The binder, a nanobody, covers a largely hydrophobic surface on a CmcI family methyltransferase from Pseudomonadota. A leucine-rich helix bearing a tyrosine forms the core of the site, and neighbouring loops add further leucines and prolines.

Target sequence: KPDLIIETGIAHGGSVIMNASLLALLDYCDAQSEGGLLDPSKPKRRVVAVDIDIRSHNRDAIVAHPLAGRIQMIQGSSIDPEVVKQVKTA

Starting nanobody: EVQLVESGGGLVQAGGSLRLSCAASGFISSFPIDTWYRQAPGKEREWVAAILSGGPTMYADSVKGRFTISRDNSKNTVYLQMNSLKPEDTAVYYCNVFQFFPGGRAGNYWGQGTQVTVSS

Folding the sequences together gives this model.
């Protein structure tokens, strides 16, 4: 039951959206177990997606998605130390 | 406004099966979370199974392997297939829809419930 999923490669966003959906479901179930309701503006579980080439139309589609608040996109190589640092602070 | 109508409850003997349906009317976004809950007399309501449109599912431990949640998007209907039923599954089963909207907004809707009674 991960709190964070890290992906490499965004392409058209299918995998990122599927993982964000799973994390949203986990947050929903946690909230219900505590007698509350999920706050979609304050995600606890998130996806961090790293891609060396994030094309603008794919970025725009992800930003417009209802689950966008739990997705962070980082452009760069997954072996670049600067990118690794950004992922660790995400 | 979203209205939810549960159906498919009834009396069944232990070991039997039932299929519950939850039909939604009104606007459903492309990203609902559909949840079945149940409440037995004198007990707190508990979640049973959930599915997010797009496929992820979760089940309570007490029903895992026996119950299956599914969704037919063309009918805006969620199903709960209940197999190998036990007297402990006796409860009113409620359907819930939680919807995500852009901008951090949500809608949350409940059905009226359908009774499931499992006799030994």
């Amino acid at each position: 039951k991960p709190d964070l999923i890290i992906e490499t490669g965004i392409a058209h966003g299918g995998s990122v959206i599927m993982n964000a959906s799973l994390l949203a479901l986990l947050d929903y179930c946690d909230a219900q177990s505590e007698g509350g309701l999920l706050d979609p503006s304050k995600p606890k579980r998130r996806v961090v997606a790293v891609d060396i080439d994030i094309r603008s139309h794919n970025r725009d589609a992800i930003v417009a998605h209802p689950l966008a608040g739990r997705i962070q996109m980082i452009q760069g190589s997954s072996i670049d130390p600067e990118v690794v640092k950004q992922v660790k602070t995400a | 406004e979203v209205q939810l109508v549960e159906s498919g409850g009834g009396l069944v003997q232990a070991g039997g099966s039932l299929r519950l349906s939850c039909a939604a009317s009104g606007f459903i976004s492309s990203f609902p979370i559909d949840t079945w809950y149940r409440q037995a007399p004198g007990k707190e309501r508990e979640w049973v199974a959930a599915i997010l449109s797009g496929g992820p599912t979760m089940y309570a431990d007490s029903v895992k392997g026996r119950f299956t949640i599914s969704r037919d998007n063309s009918k805006n209907t969620v199903y709960l297939q209940m197999n190998s039923l036990k007297p402990e599954d006796t409860a009113v089963y409620y359907c819930n829809v939680f919807q995500f909207f852009p901008g951090g907004r949500a809608g949350n809707y409940w059905g009226q419930g359908t009774q499931v009674t499992v006799s030994s």

Residues are numbered sequentially along each chain, not by an antibody scheme. All structures and binding effects here are computed, and none was measured in a laboratory. Each mutant is built on and compared with the reference, the best design so far, which at first is the starting nanobody.

## Mutant 1: N96->W

N96, in the binder's CDR3, hydrogen-bonds to Y28 on the target helix. With N96->W, the nanobody is predicted to bind more weakly, and the change is dropped. The mutant cannot be placed reliably on the target, so its contacts are unknown. The bulky indole probably cannot reproduce the small amide's hydrogen bond.

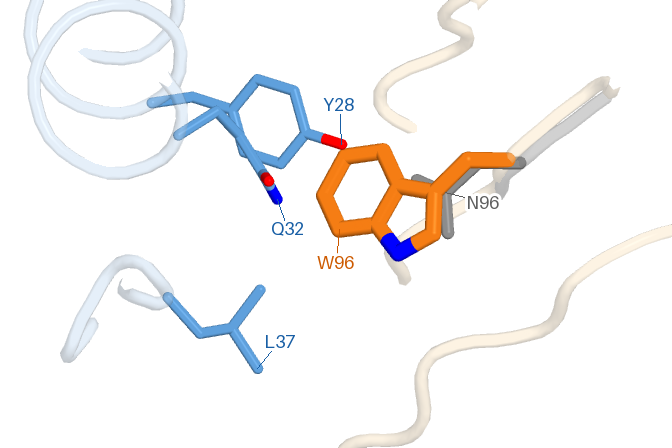
N96->W overlaid on the reference pose, with the old side chain gray, the new one orange and target Y28, Q32 and L37 blue. In every panel, a dashed line is a polar contact in that particular model; only those that persist from model to model count as bonds in the text.

## Mutant 2: N96->M

N96->M replaces the same partner of target Y28 with a flexible, nonpolar side chain. This mutant is predicted to bind more weakly, so N96 stays. Its position is uncertain, but both replacements remove the amide, which suggests that the hydrogen bond matters.

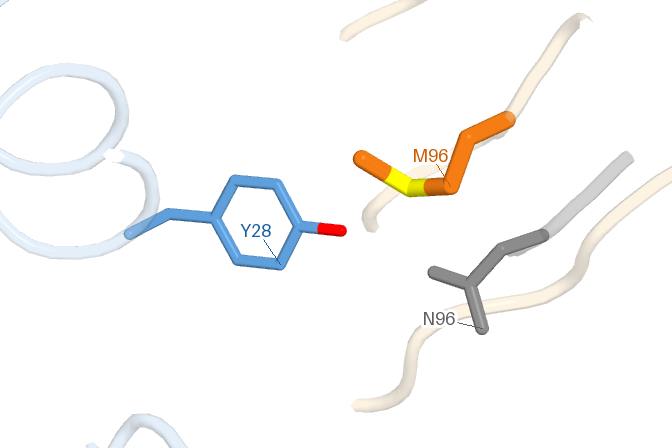
N96->M beside target Y28.

## Mutant 3: F31->H

F31 in CDR1 rests against target I17, H65 and L67. F31->H gives a design that is predicted to bind more weakly and is set aside. No dependable binding mode emerges. Histidine may be too polar for this mostly hydrophobic patch.

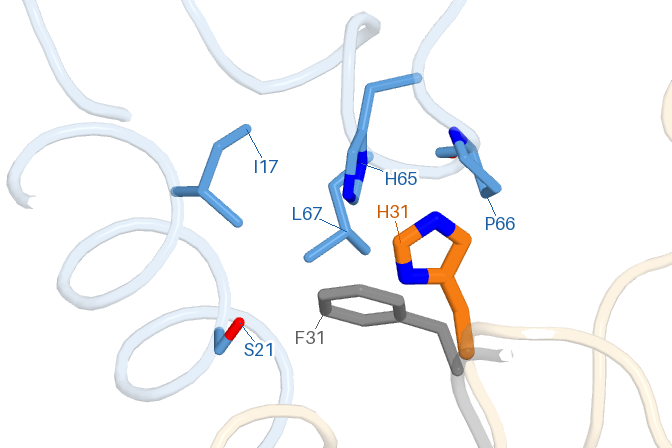
F31->H overlaid on the reference pose, near target I17, H65 and L67.

## Mutant 4: F101->L and G104->N

F101->L and G104->N alter CDR3, where F101 grazes target P66 and G104 grazes P40 and S41. The pair is predicted to bind more tightly and becomes the reference. N104 now lies against target S41, L101 has no lasting contact, and binder F100 loses touch with target A24. The firmer S41 contact may help, but this mutant does not separate the two changes.

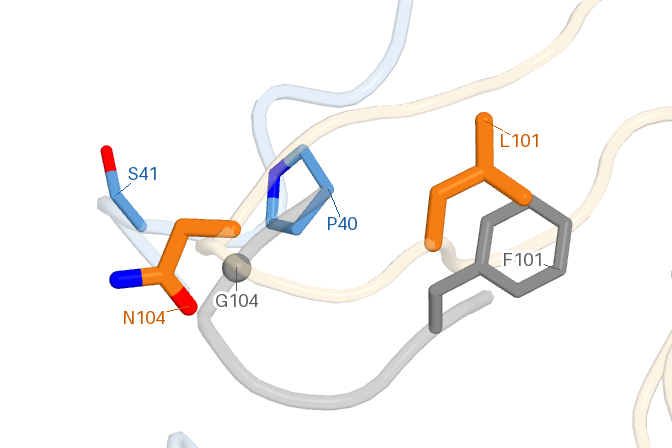
F101->L and G104->N, with target P40 and S41.

## Mutant 5: P56->I and F100->H

P56->I changes a CDR2 residue that meets target S21 and L22, while F100->H changes a CDR3 ring nestled among L38, P40 and L67. The result is predicted to bind much more weakly, and neither is kept. The new contacts cannot be trusted. A polar ring in a hydrophobic hollow could be responsible, as could losing proline's restraint on CDR2.

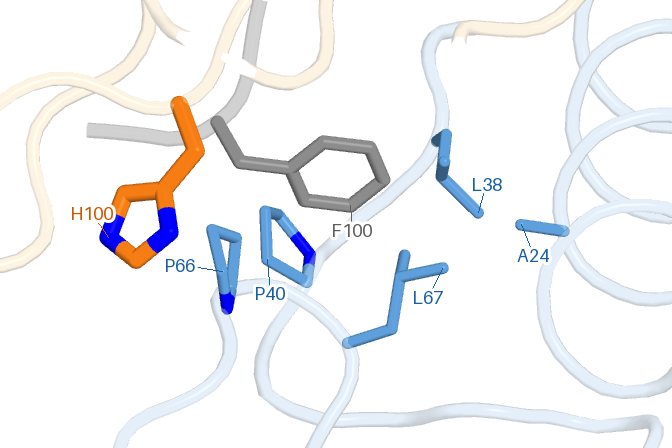
F100->H overlaid on the reference pose, among target L38, P40 and L67.

## Mutant 6: T35->Y

T35 in CDR1 sits against target Y28. After T35->Y, the binder is predicted to bind much more weakly, so the reference stands. The model finds no convincing placement, plausibly because a large ring has no room so close to the helix.

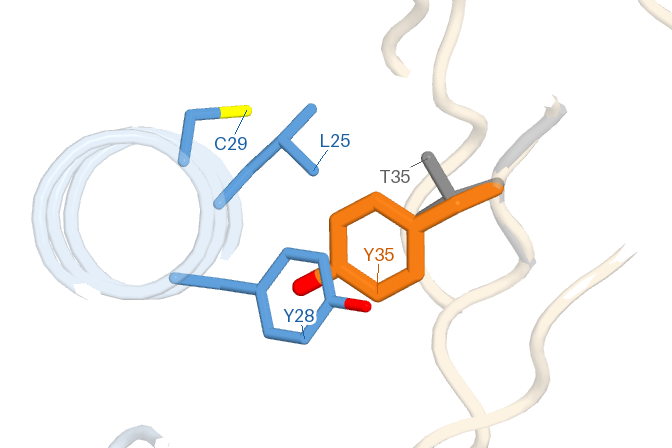
T35->Y overlaid on the reference pose, beside target L25, Y28 and C29.

## Mutant 7: F98->R and R105->L

F98->R and R105->L both lie in CDR3. F98 contacts target Y28, L37, L38 and P40, whereas R105 only brushes P40. This combination is predicted to bind much more weakly and is discarded. Its geometry is unresolved. Burying a charge at position 98 is a likely cost, though R105->L may contribute.

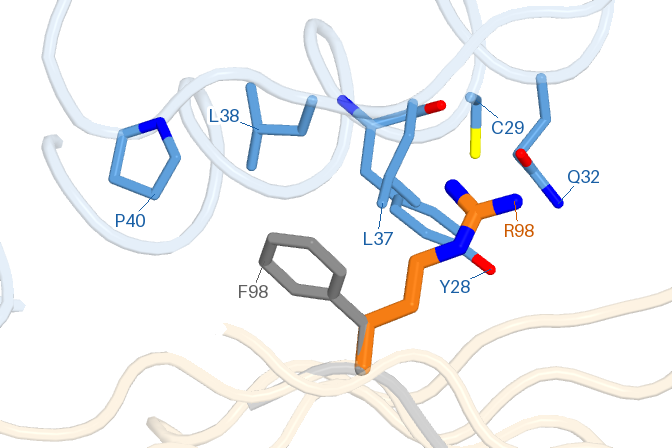
F98->R overlaid on the reference pose, near target Y28, L37, L38 and P40.

## Mutant 8: F100->I

F100->I puts a branched aliphatic group in place of the ring touching target L38, P40 and L67. The mutant is predicted to bind more weakly, and F100 remains. There is no reliable picture of its interface. Hydrophobicity alone seems insufficient here, and the ring's reach and flat shape may matter.

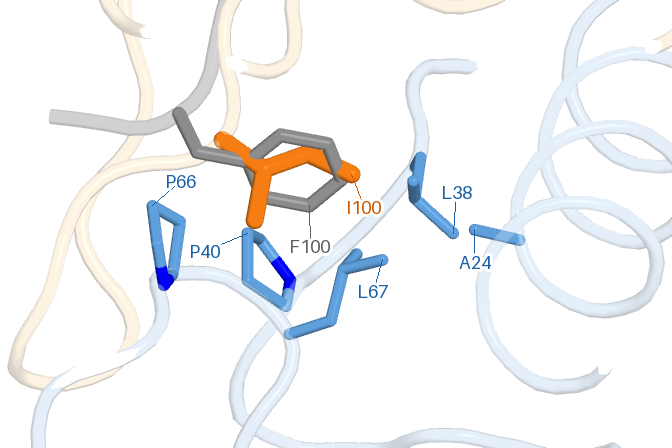
F100->I among target A24, L38, P40, P66 and L67.

## Mutant 9: A106->I and N108->Y

A106->I and N108->Y enlarge CDR3 residues that lean on target P40 and L37, respectively. Together they yield a design predicted to bind much more weakly, which is not carried forward. It has no well-defined position on the target. Either larger side chain might crowd the target loop.

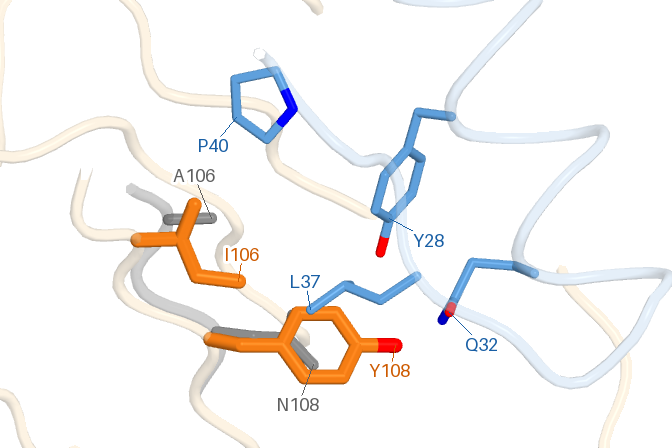
A106->I and N108->Y overlaid on the reference pose, with target Y28, Q32, L37 and P40.

## Mutant 10: F31->V

F31->V shrinks the CDR1 residue that, in the current reference, touches target H65, P66 and L67. This design is predicted to bind much more tightly and takes over as the reference. V31 keeps P66 and L67 but gives up H65. Elsewhere, binder F100 regains target A24, and binder Y37 no longer rests against Q32. A compact side chain that, unlike histidine, stays nonpolar may let the neighbouring loops settle better.

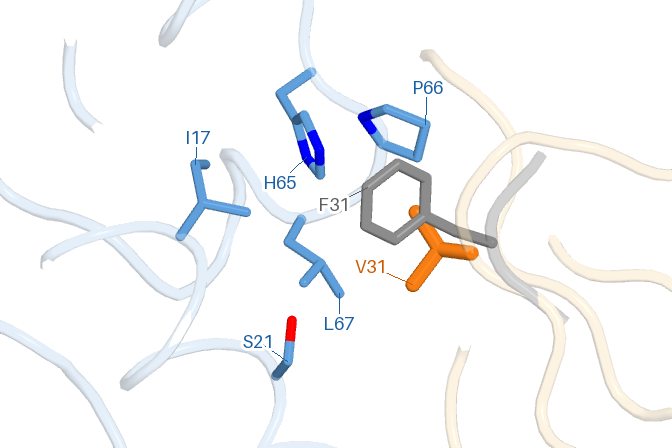
F31->V near target H65, P66 and L67.

## Mutant 11: A50->M and N96->W

A50->M, at a CDR2 residue in faint contact with target L25 and C29, is combined with N96->W at the hydrogen-bond partner of Y28. The double mutant is predicted to bind much more weakly, and both changes are dropped. Its contacts remain uncertain. N96->W was already unfavorable alone, and methionine may add crowding against the helix.

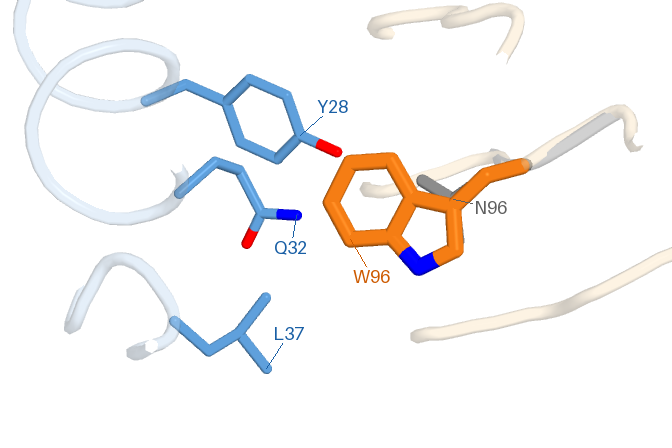
N96->W overlaid on the reference pose, with target Y28, Q32 and L37.

## Mutant 12: T35->I and F100->L

T35->I removes a hydroxyl that hydrogen-bonds to target Y28, and F100->L replaces the ring held among A24, L38, P40, P66 and L67. With both, the nanobody is predicted to bind much more weakly, leaving the reference unchanged. No trustworthy arrangement emerges. The lost hydrogen bond and a less completely filled hollow could each play a part.

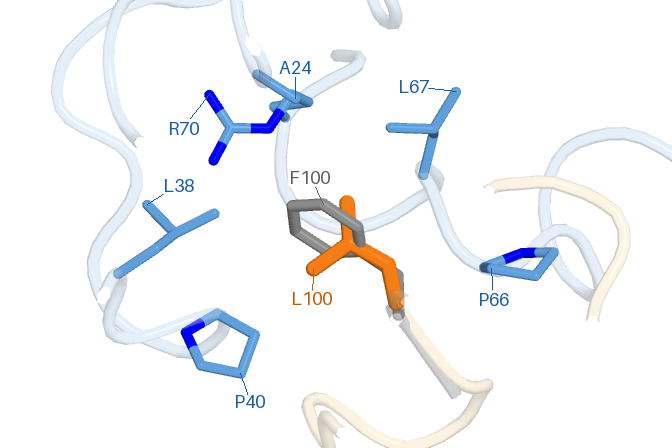
F100->L among target A24, L38, P40, P66 and L67.

## Mutant 13: I33->T and F98->A

I33->T and F98->A shorten side chains around target Y28. Binder I33, in CDR1, also meets L25, while F98 also meets L37 and L38. The mutant is predicted to bind much more weakly and is set aside. Its placement is doubtful, but the pair probably strips hydrophobic cover from the target's tyrosine.

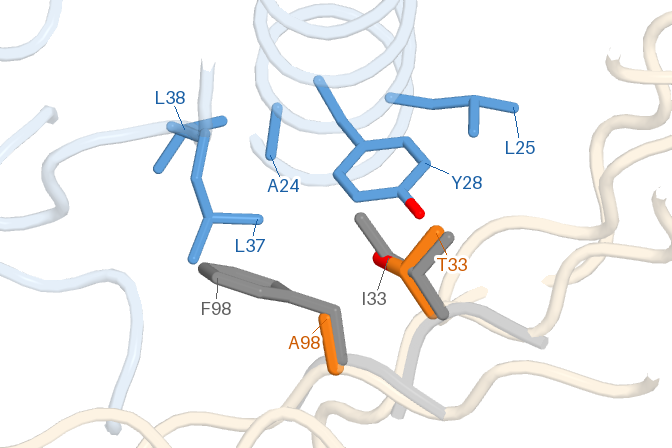
I33->T and F98->A overlaid on the reference pose, with target L25, Y28, L37 and L38.

## Mutant 14: T35->Q and P56->R

T35->Q lengthens a hydrogen-bond partner of target Y28, and P56->R charges a position touching S21 and L22. Predicted to bind much more weakly, this design is not kept. The model leaves its contacts unsettled. Glutamine may be too long, or arginine may suit the leucine-rich helix poorly.

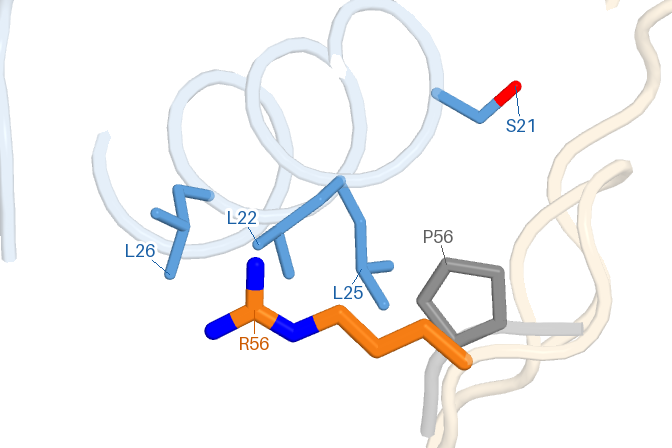
P56->R overlaid on the reference pose, near target S21, L22, L25 and L26.

## Mutant 15: T35->N and F98->Y

T35->N swaps the hydroxyl bonded to target Y28 for an amide. F98->Y adds a hydroxyl to the ring lying against Y28, L37 and L38. The mutant is predicted to bind more tightly and becomes the reference.

N35 both hydrogen-bonds to Y28 and rests against it. Y98 keeps the ring's contacts and adds a hydrogen bond to the backbone of target L38, while binder P56 loses target S21. These modest changes appear to add interactions without much disturbance, though neither can be credited alone.

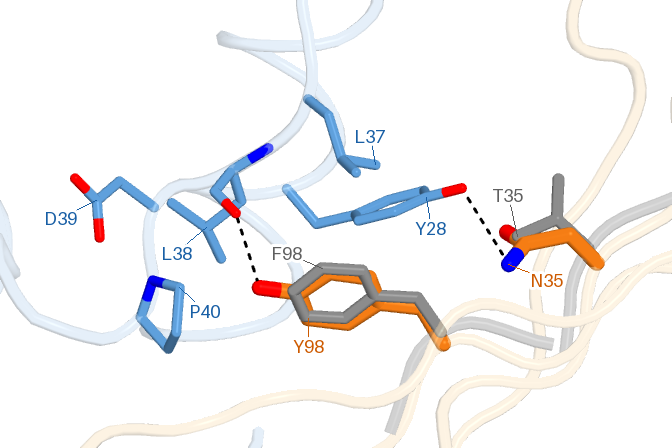
T35->N and F98->Y, with target Y28, L37 and L38.

## Mutant 16: L101->F

L101->F restores the starting residue at a CDR3 position that only skims target P66. The reversion is predicted to bind much more weakly, so L101 stays. F101 also only skims P66, and the contacts do not explain the difference. An effect on the shape of CDR3 is one possibility.

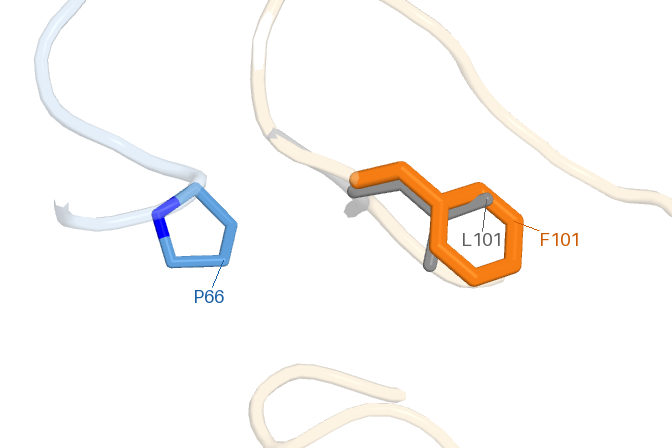
L101->F beside target P66.

## The resulting design

Mutant 15 is the best overall, carrying F31->V, T35->N, F98->Y, F101->L and G104->N. It is predicted to bind much more tightly than the starting nanobody, with moderate confidence in the modelled interface.

Final sequence: EVQLVESGGGLVQAGGSLRLSCAASGFISSVPIDNWYRQAPGKEREWVAAILSGGPTMYADSVKGRFTISRDNSKNTVYLQMNSLKPEDTAVYYCNVYQFLPGNRAGNYWGQGTQVTVSS

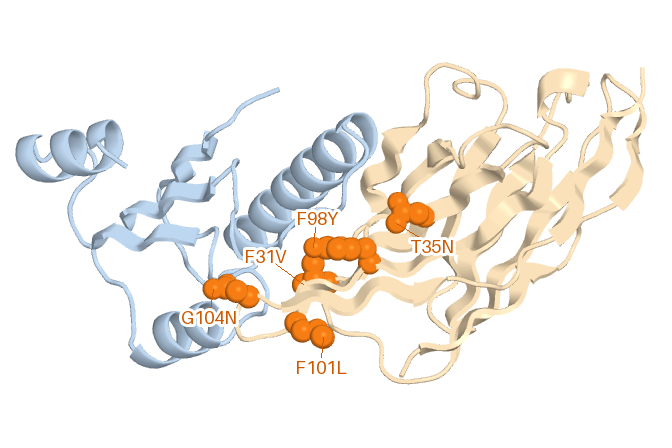
The whole final complex, with the target pale blue, the binder pale orange and the side chains that differ from the start as orange spheres.

## What this target wants

The predictions favor a binder that surrounds target Y28 with short polar side chains and hydrophobic cover. Binder N35, Y37 and N96 supply hydrogen bonds, while I33 and Y98 lie against the tyrosine, with Y98 also bonding to the backbone of target L38. Binder W47, L52, P56 and M58 cover the rest of the helix face, although none was changed alone.

Toward the target's loops, the predictions favor phenylalanine at binder position 100, a small nonpolar valine at 31, and leucine over phenylalanine at 101. They disfavor a large ring at 35, tryptophan or methionine at 96, histidine at 31 and isoleucine at 100. On the less direct evidence of paired changes, they also argue against charge at 56 or 98, trimming 33 and 98, and extra bulk at 50, 106 and 108.